Reading mutations in a minibinder against RlpA

The target is the probable endolytic peptidoglycan transglycosylase RlpA from a Gemmatimonadota bacterium.

Target sequence: METSDGYREEGIASWYGGYFHGRQTSSGDVYDMYLMTAAHKSLPLPTYVRVTHLANGRSVILRVNDRGPFVEDRIIDLSFTAATKLGMADQGTARVEVVALDPPAQDRTP

Starting binder: MFSKEQVIEMIAEGPEKFLDGLLKDPFASDDEKKAYEAIKKMYDNGEASNKEIAKKLYELLQEQ

The two are predicted to dock like this:
Amino acid sequence: METSDGYREEGIASWYGGYFHGRQTSSGDVYDMYLMTAAHKSLPLPTYVRVTHLANGRSVILRVNDRGPFVEDRIIDLSFTAATKLGMADQGTARVEVVALDPPAQDRTP
Amino acid sequence: MFSKEQVIEMIAEGPEKFLDGLLKDPFASDDEKKAYEAIKKMYDNGEASNKEIAKKLYELLQEQ
Repeated sequence: METSDGYREEGIASWYGGYFHGRQTSSGDVYDMYLMTAAHKSLPLPTYVRVTHLANGRSVILRVNDRGPFVEDRIIDLSFTAATKLGMADQGTARVEVVALDPPAQDRTP
Repeated sequence: MFSKEQVIEMIAEGPEKFLDGLLKDPFASDDEKKAYEAIKKMYDNGEASNKEIAKKLYELLQEQ
């Protein structure tokens, strides 16, 4: 996917297990379970997304910095901290809406 | 599926890093940042154990 413009999808989210902490992502970043990040199959790296937990109405904004999940029934994997803030870490999965956003100007890198 | 206790234990493995991640979120509200900073002061001052800090963070994030 060359652009994130207009991207919106509903589907199942999960989160990375703790033993992935400290491993390189496909973008070359290191997965840090304590950062607000996510993996997505096709959005540009990086893309900021709003993820809304459809059952509880909570939202988080995450930086997509990795590829995956590579299983057909999930659309996004969250970092541990993101999943906890969204209220879904204990269930392991949740139905979410994912909407691509413009990045904040201070985080933009030329 | 993870129990509440299992999630709290994962926070407790690095509560300072967990707090730092929450505070570095450019989209966190001022009220959220104030709550995170209050818990960070408790951690920094040694006022609570890692597990107690993790429980406070879990409960804050779950809207108890």

All structures and outcomes here are computed, so each effect on binding is a prediction rather than a measurement.

Q: How does F27Y/L61A, changing a loop and the fourth helix, compare with the starting binder?

A: It ranks worse, so the start remains the incumbent. Tyr27 keeps the phenylalanine's contact with target Ile61 but loses target Tyr48. Ala61 still reaches target Arg58 and Thr84, but no longer Lys85. Either loss of packing could be responsible.

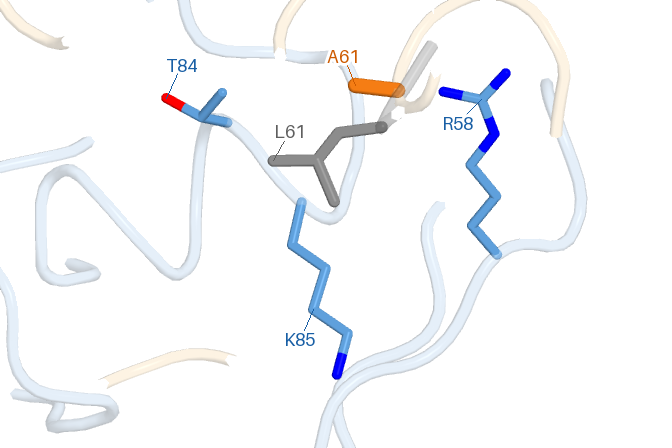
L61A beside target Arg58, Thr84 and Lys85, with the old side chain gray, the new one orange and target residues blue. Dashes in these pictures mark polar contacts in a single prediction; some don't hold up in repeat predictions, and the text doesn't count them.

Q: What does F27E do in that loop?

A: This candidate ranks better and becomes the incumbent. Phe27 lay against target Tyr48 and Ile61. Glu27 instead forms a salt bridge with target Arg50, hydrogen-bonds to Ser59 and lies along the stretch from Ser59 to Ile61. Binder Asp25 gains contact with target Val60 and a hydrogen bond to the Ile61 backbone, while binder Leu22 meets target Lys85. A flexible side chain seems to let the loop settle against this strand.

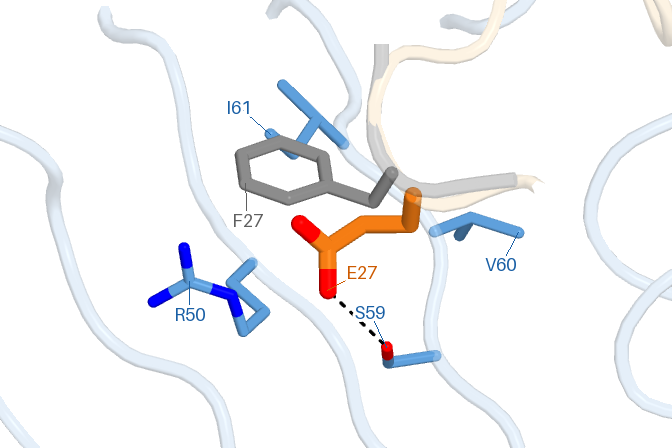
F27E near target Arg50, Ser59, Val60 and Ile61, with the old binder laid onto the new pose.

Q: How does I11Y/G14E fare, in the first helix and the loop after it?

A: It ranks far worse. Binder Ile11 rested on target Phe80, and the backbone of Gly14 hydrogen-bonded to target Tyr34. With both enlarged, no reliable complex is predicted, and this candidate alone cannot say which mutation is responsible.

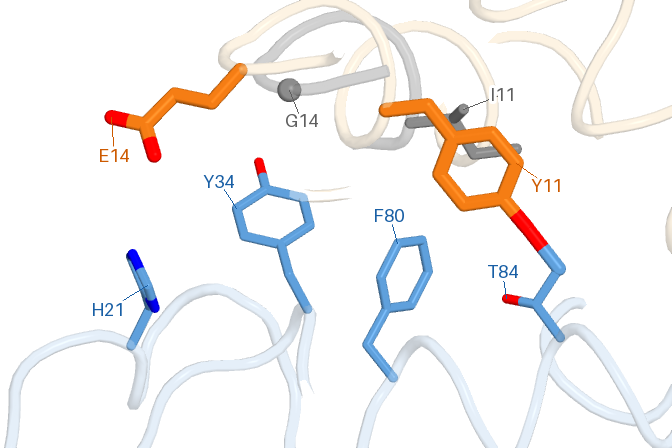
I11Y/G14E near target His21, Tyr34, Phe80 and Thr84.

Q: What about E32Q, in the third helix?

A: The ranking is worse. Binder Glu32 formed a salt bridge with target Lys85, whereas Gln32 makes no lasting contact. The two side chains are similar in size, so the missing negative charge is the likely cause.

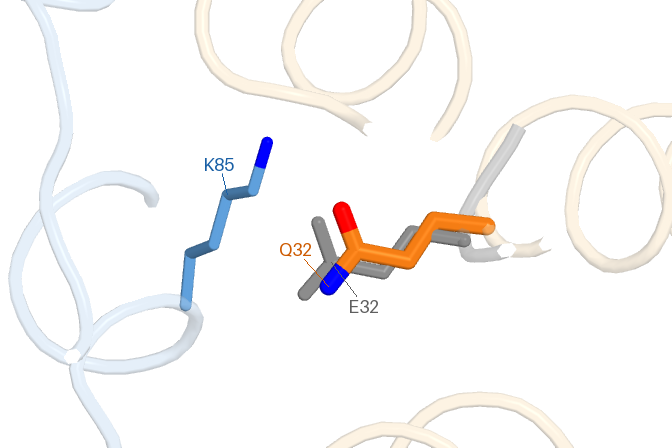
E32Q beside target Lys85.

Q: Does K17Y, in the second helix, make a difference?

A: It ranks about the same, and the incumbent stays. Tyr17 lies against target Tyr34 as the lysine did, but gives up a salt bridge to target Asp32. That bridge may contribute little, or the ring may compensate for it.

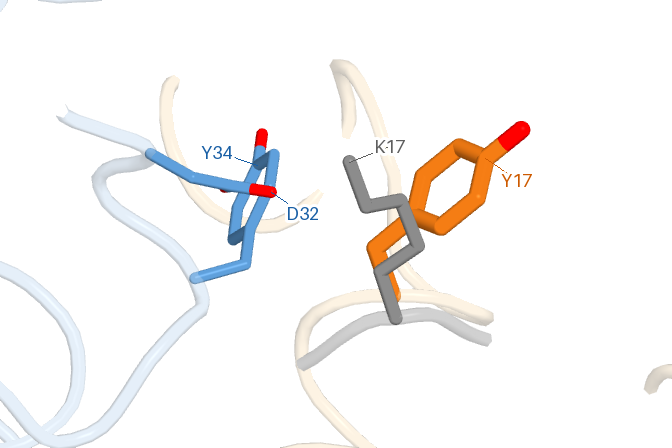
K17Y near target Asp32 and Tyr34.

Q: What happens with L22Q, further along that helix?

A: The candidate ranks far worse. Binder Leu22 packed against target Lys85, and Gln22 hydrogen-bonds to it instead. Meanwhile, binder Asp25 loses target Val60 and the Ile61 backbone, and binder Glu27 loses its hydrogen bond to target Ser59. Leucine's nonpolar bulk probably helps position the neighboring loop.

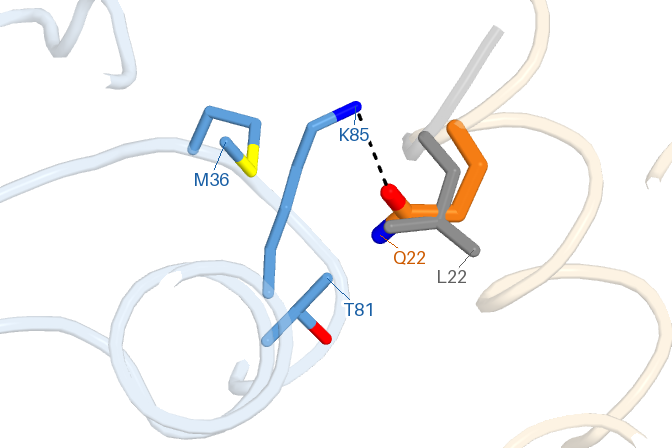
L22Q near target Met36, Thr81 and Lys85.

Q: How does I11Y do on its own?

A: It ranks far worse. Replacing the isoleucine that touched target Phe80 is enough to leave the binder without a dependable pose, perhaps because the ring is too large. The effect of G14E alone remains unknown.

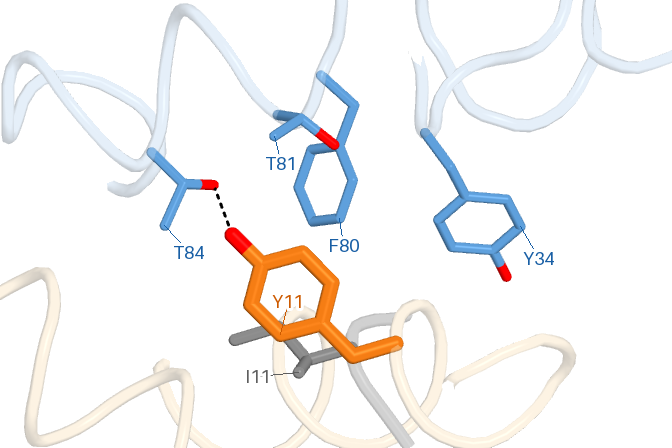
I11Y near target Tyr34, Phe80, Thr81 and Thr84.

Q: And I11Q, at the same position?

A: This too ranks far worse, again with no trustworthy placement. Glutamine is slimmer than tyrosine, so bulk is unlikely to be the whole explanation. Both bring a polar group, suggesting that target Phe80 favors a compact, wholly nonpolar partner here.

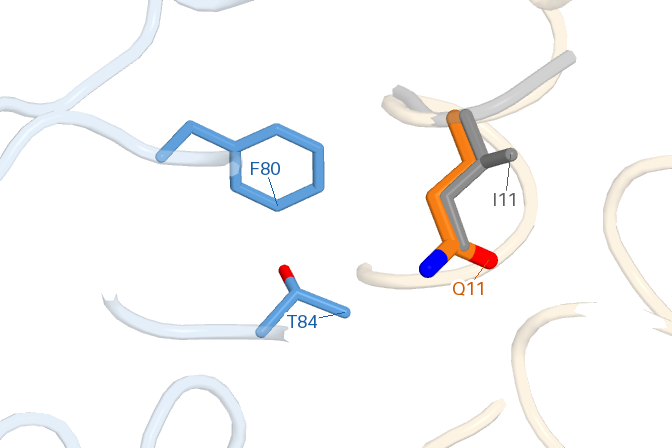
I11Q near target Phe80 and Thr84.

Q: Where does M10L/E32V land, with mutations in the first and third helices?

A: It ranks far worse than the incumbent. Leu10 retains methionine's contacts with target Trp15, Met33, Phe80 and Tyr34. Val32 abandons the salt bridge to target Lys85, and binder Asp25 slips off target Val60 and Ile61. The contacts point toward position 32, although neither mutation is tested alone.

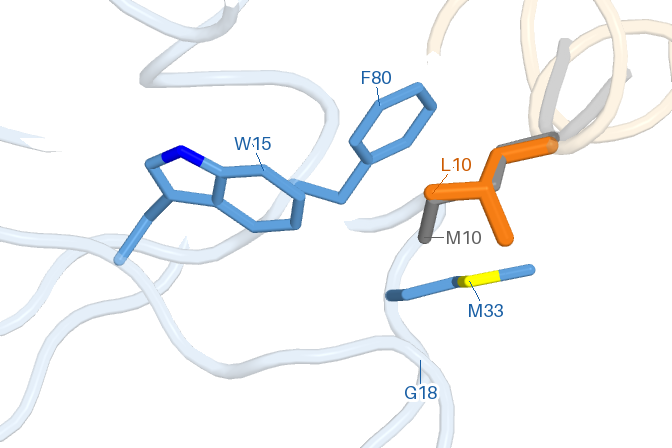
M10L near target Trp15, Gly18, Met33 and Phe80.

Q: What comes of E32R/L61A?

A: It ranks far worse, and the complex cannot be modelled with confidence. Arginine puts a positive charge where binder Glu32 paired with target Lys85, while alanine trims the leucine that lay against that same lysine and Thr84. Repulsion and lost packing may compound each other.

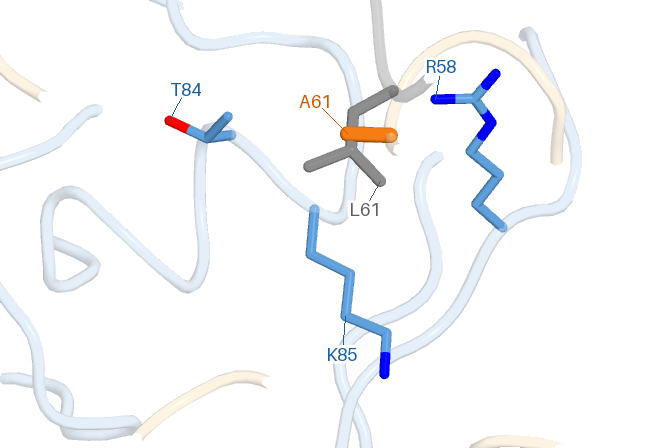
L61A beside target Arg58, Thr84 and Lys85.

Q: How does D25T/E32Q compare, changing a loop and the third helix?

A: This pair ranks worse. Binder Asp25 reached target Met36, Val60, the Ile61 backbone and Lys85, but Thr25 keeps only Met36. Gln32 merely grazes target Lys85, which is left without either acidic partner. Since E32Q alone already ranks worse, the threonine's share is unclear.

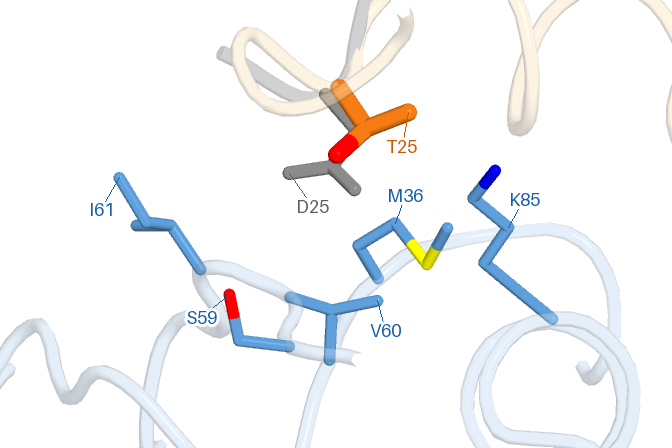
D25T near target Met36, Ser59, Val60, Ile61 and Lys85.

Q: What does L61F do in the fourth helix?

A: It ranks worse. Like leucine, Phe61 packs against target Thr84 and Lys85 and hydrogen-bonds through its backbone to Arg58. Binder Gln62 loses touch with target Gly87, but that also happens with K17Y, so the contacts offer no clear explanation.

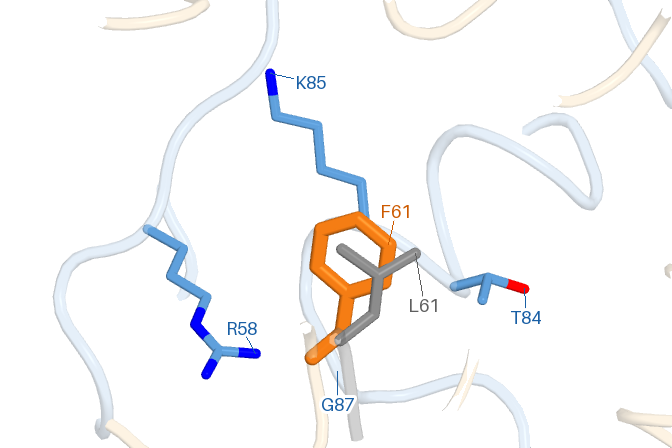
L61F near target Arg58, Thr84, Lys85 and Gly87.

Q: What is the effect of M10P in the first helix?

A: The candidate ranks better and takes over as incumbent. Pro10 gives up methionine's contact with target Trp15 but keeps Met33, Phe80 and the backbone hydrogen bond to Tyr34. Binder Phe2 gains packing against target Asp90 and Gly92. Proline often disrupts helices, but here its compact ring may let the binder's N-terminal end sit closer.

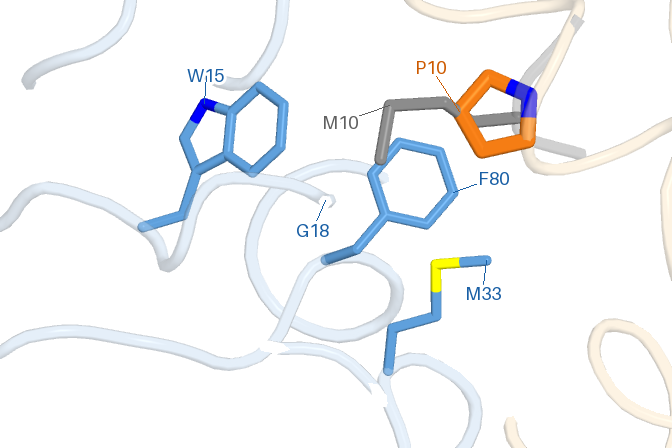
M10P near target Trp15, Gly18, Met33 and Phe80.

Q: And V7I, one turn earlier?

A: It ranks better, giving a new incumbent. Ile7 keeps valine's contacts with target Phe80, Ala89 and Asp90 and also reaches Trp15. The extra carbon plausibly fills nonpolar space beside the tryptophan, which binder position 10 no longer touches.

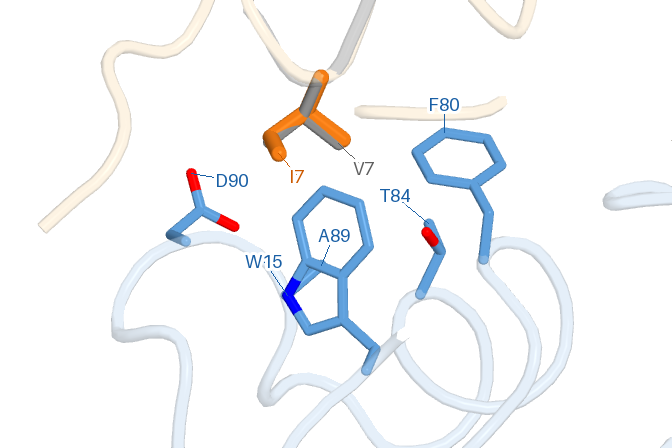
V7I near target Trp15, Phe80, Thr84, Ala89 and Asp90.

Q: How does L22Q fare on this incumbent?

A: Once more it ranks far worse. Gln22 trades packing against target Lys85 for a hydrogen bond. Binder Asp25 gains a salt bridge to that lysine but loses target Met36, Val60 and the Ile61 backbone. The repeat supports the idea that leucine steadies the loop.

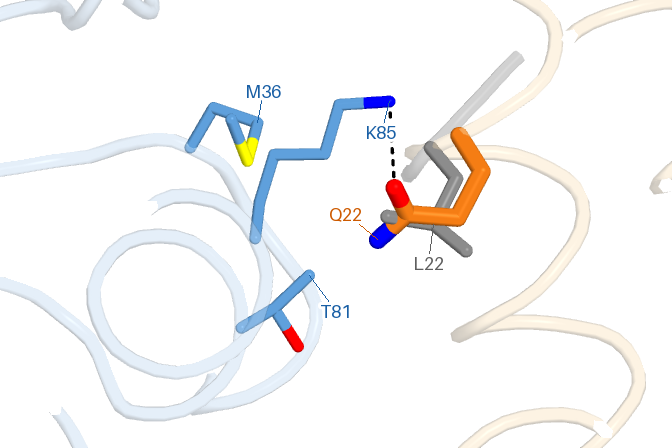
L22Q near target Met36, Thr81 and Lys85.

Q: Does K55E, a charge reversal in the fourth helix, matter?

A: The ranking is essentially unchanged, and the incumbent is kept. Neither lysine nor glutamate makes a persistent contact with the target, which probably explains the indifference.

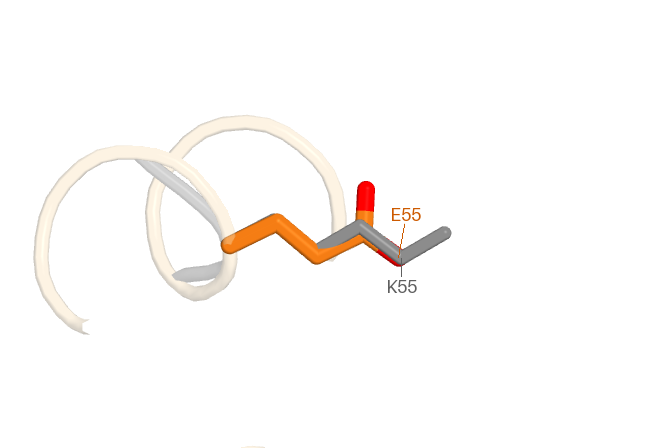
K55E, with no target residue close enough to be drawn.

Q: What does E27M/A28N do, at neighboring loop positions?

A: It ranks better and replaces the incumbent. Met27 loses glutamate's salt bridge and hydrogen bond but still lies along target Arg50, Ser59, Val60 and Ile61. Asn28 hydrogen-bonds to target Lys85, where alanine had no stable contact. Binder Asp25 gains packing and a salt bridge with that lysine, while binder Glu32 loses its own bridge. Charge at position 27 appears dispensable in this setting, but the credit cannot be divided between the mutations.

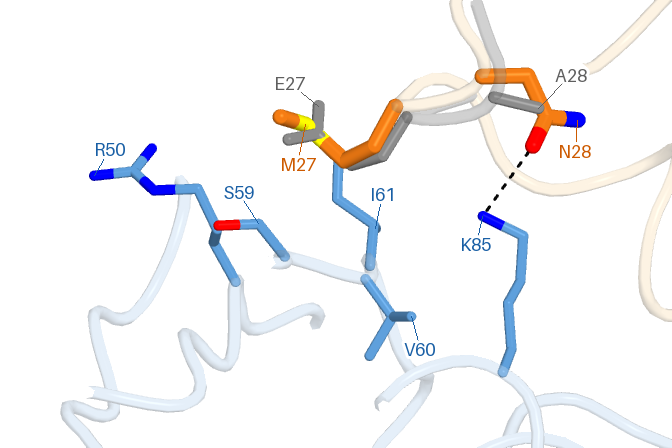
E27M/A28N near target Arg50, Ser59, Val60, Ile61 and Lys85.

This last incumbent is the best design overall. It carries V7I/M10P/F27M/A28N relative to the start, ranks far better than the start and has a confidently predicted interface.

Final binder: MFSKEQIIEPIAEGPEKFLDGLLKDPMNSDDEKKAYEAIKKMYDNGEASNKEIAKKLYELLQEQ

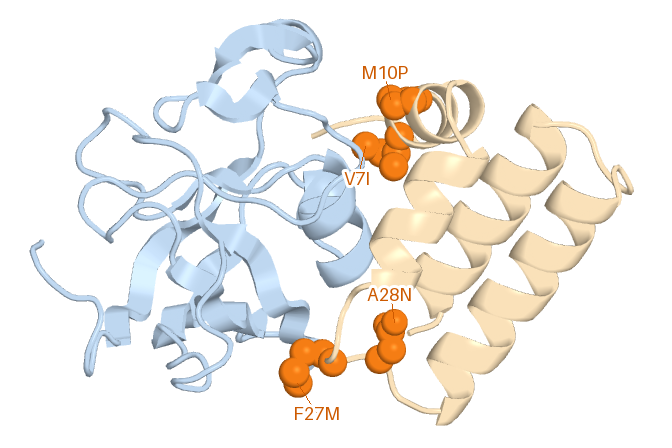
The final complex, with the target pale blue, the binder pale orange and side chains that differ from the start as orange spheres.

The predictions favor compact nonpolar side chains on the target patch formed by Trp15, Met33 and Phe80: isoleucine at binder positions 7 and 11, and proline at 10. Binder Phe2 and Phe18 add aromatic packing, though neither is varied. Tyrosine and glutamine at 11 are strongly disfavored.

Around target Lys85, the predictions favor both packing and polar partners. Binder Leu22 and Leu61 supply the packing, with glutamine at 22 and phenylalanine at 61 best avoided. The final binder's Asp25 and Asn28 supply a salt bridge and a hydrogen bond. Every candidate that removes the acid at binder position 32 ranks worse, although its bridge is absent from the final complex.

Along the target strand from Ser59 to Ile61, the predictions favor a long, flexible side chain at binder position 27 over an aromatic ring, either glutamate or methionine paired with Asn28. They also favor keeping binder Asp25 against that strand's backbone, and show little preference between the residues tried at binder positions 17 and 55.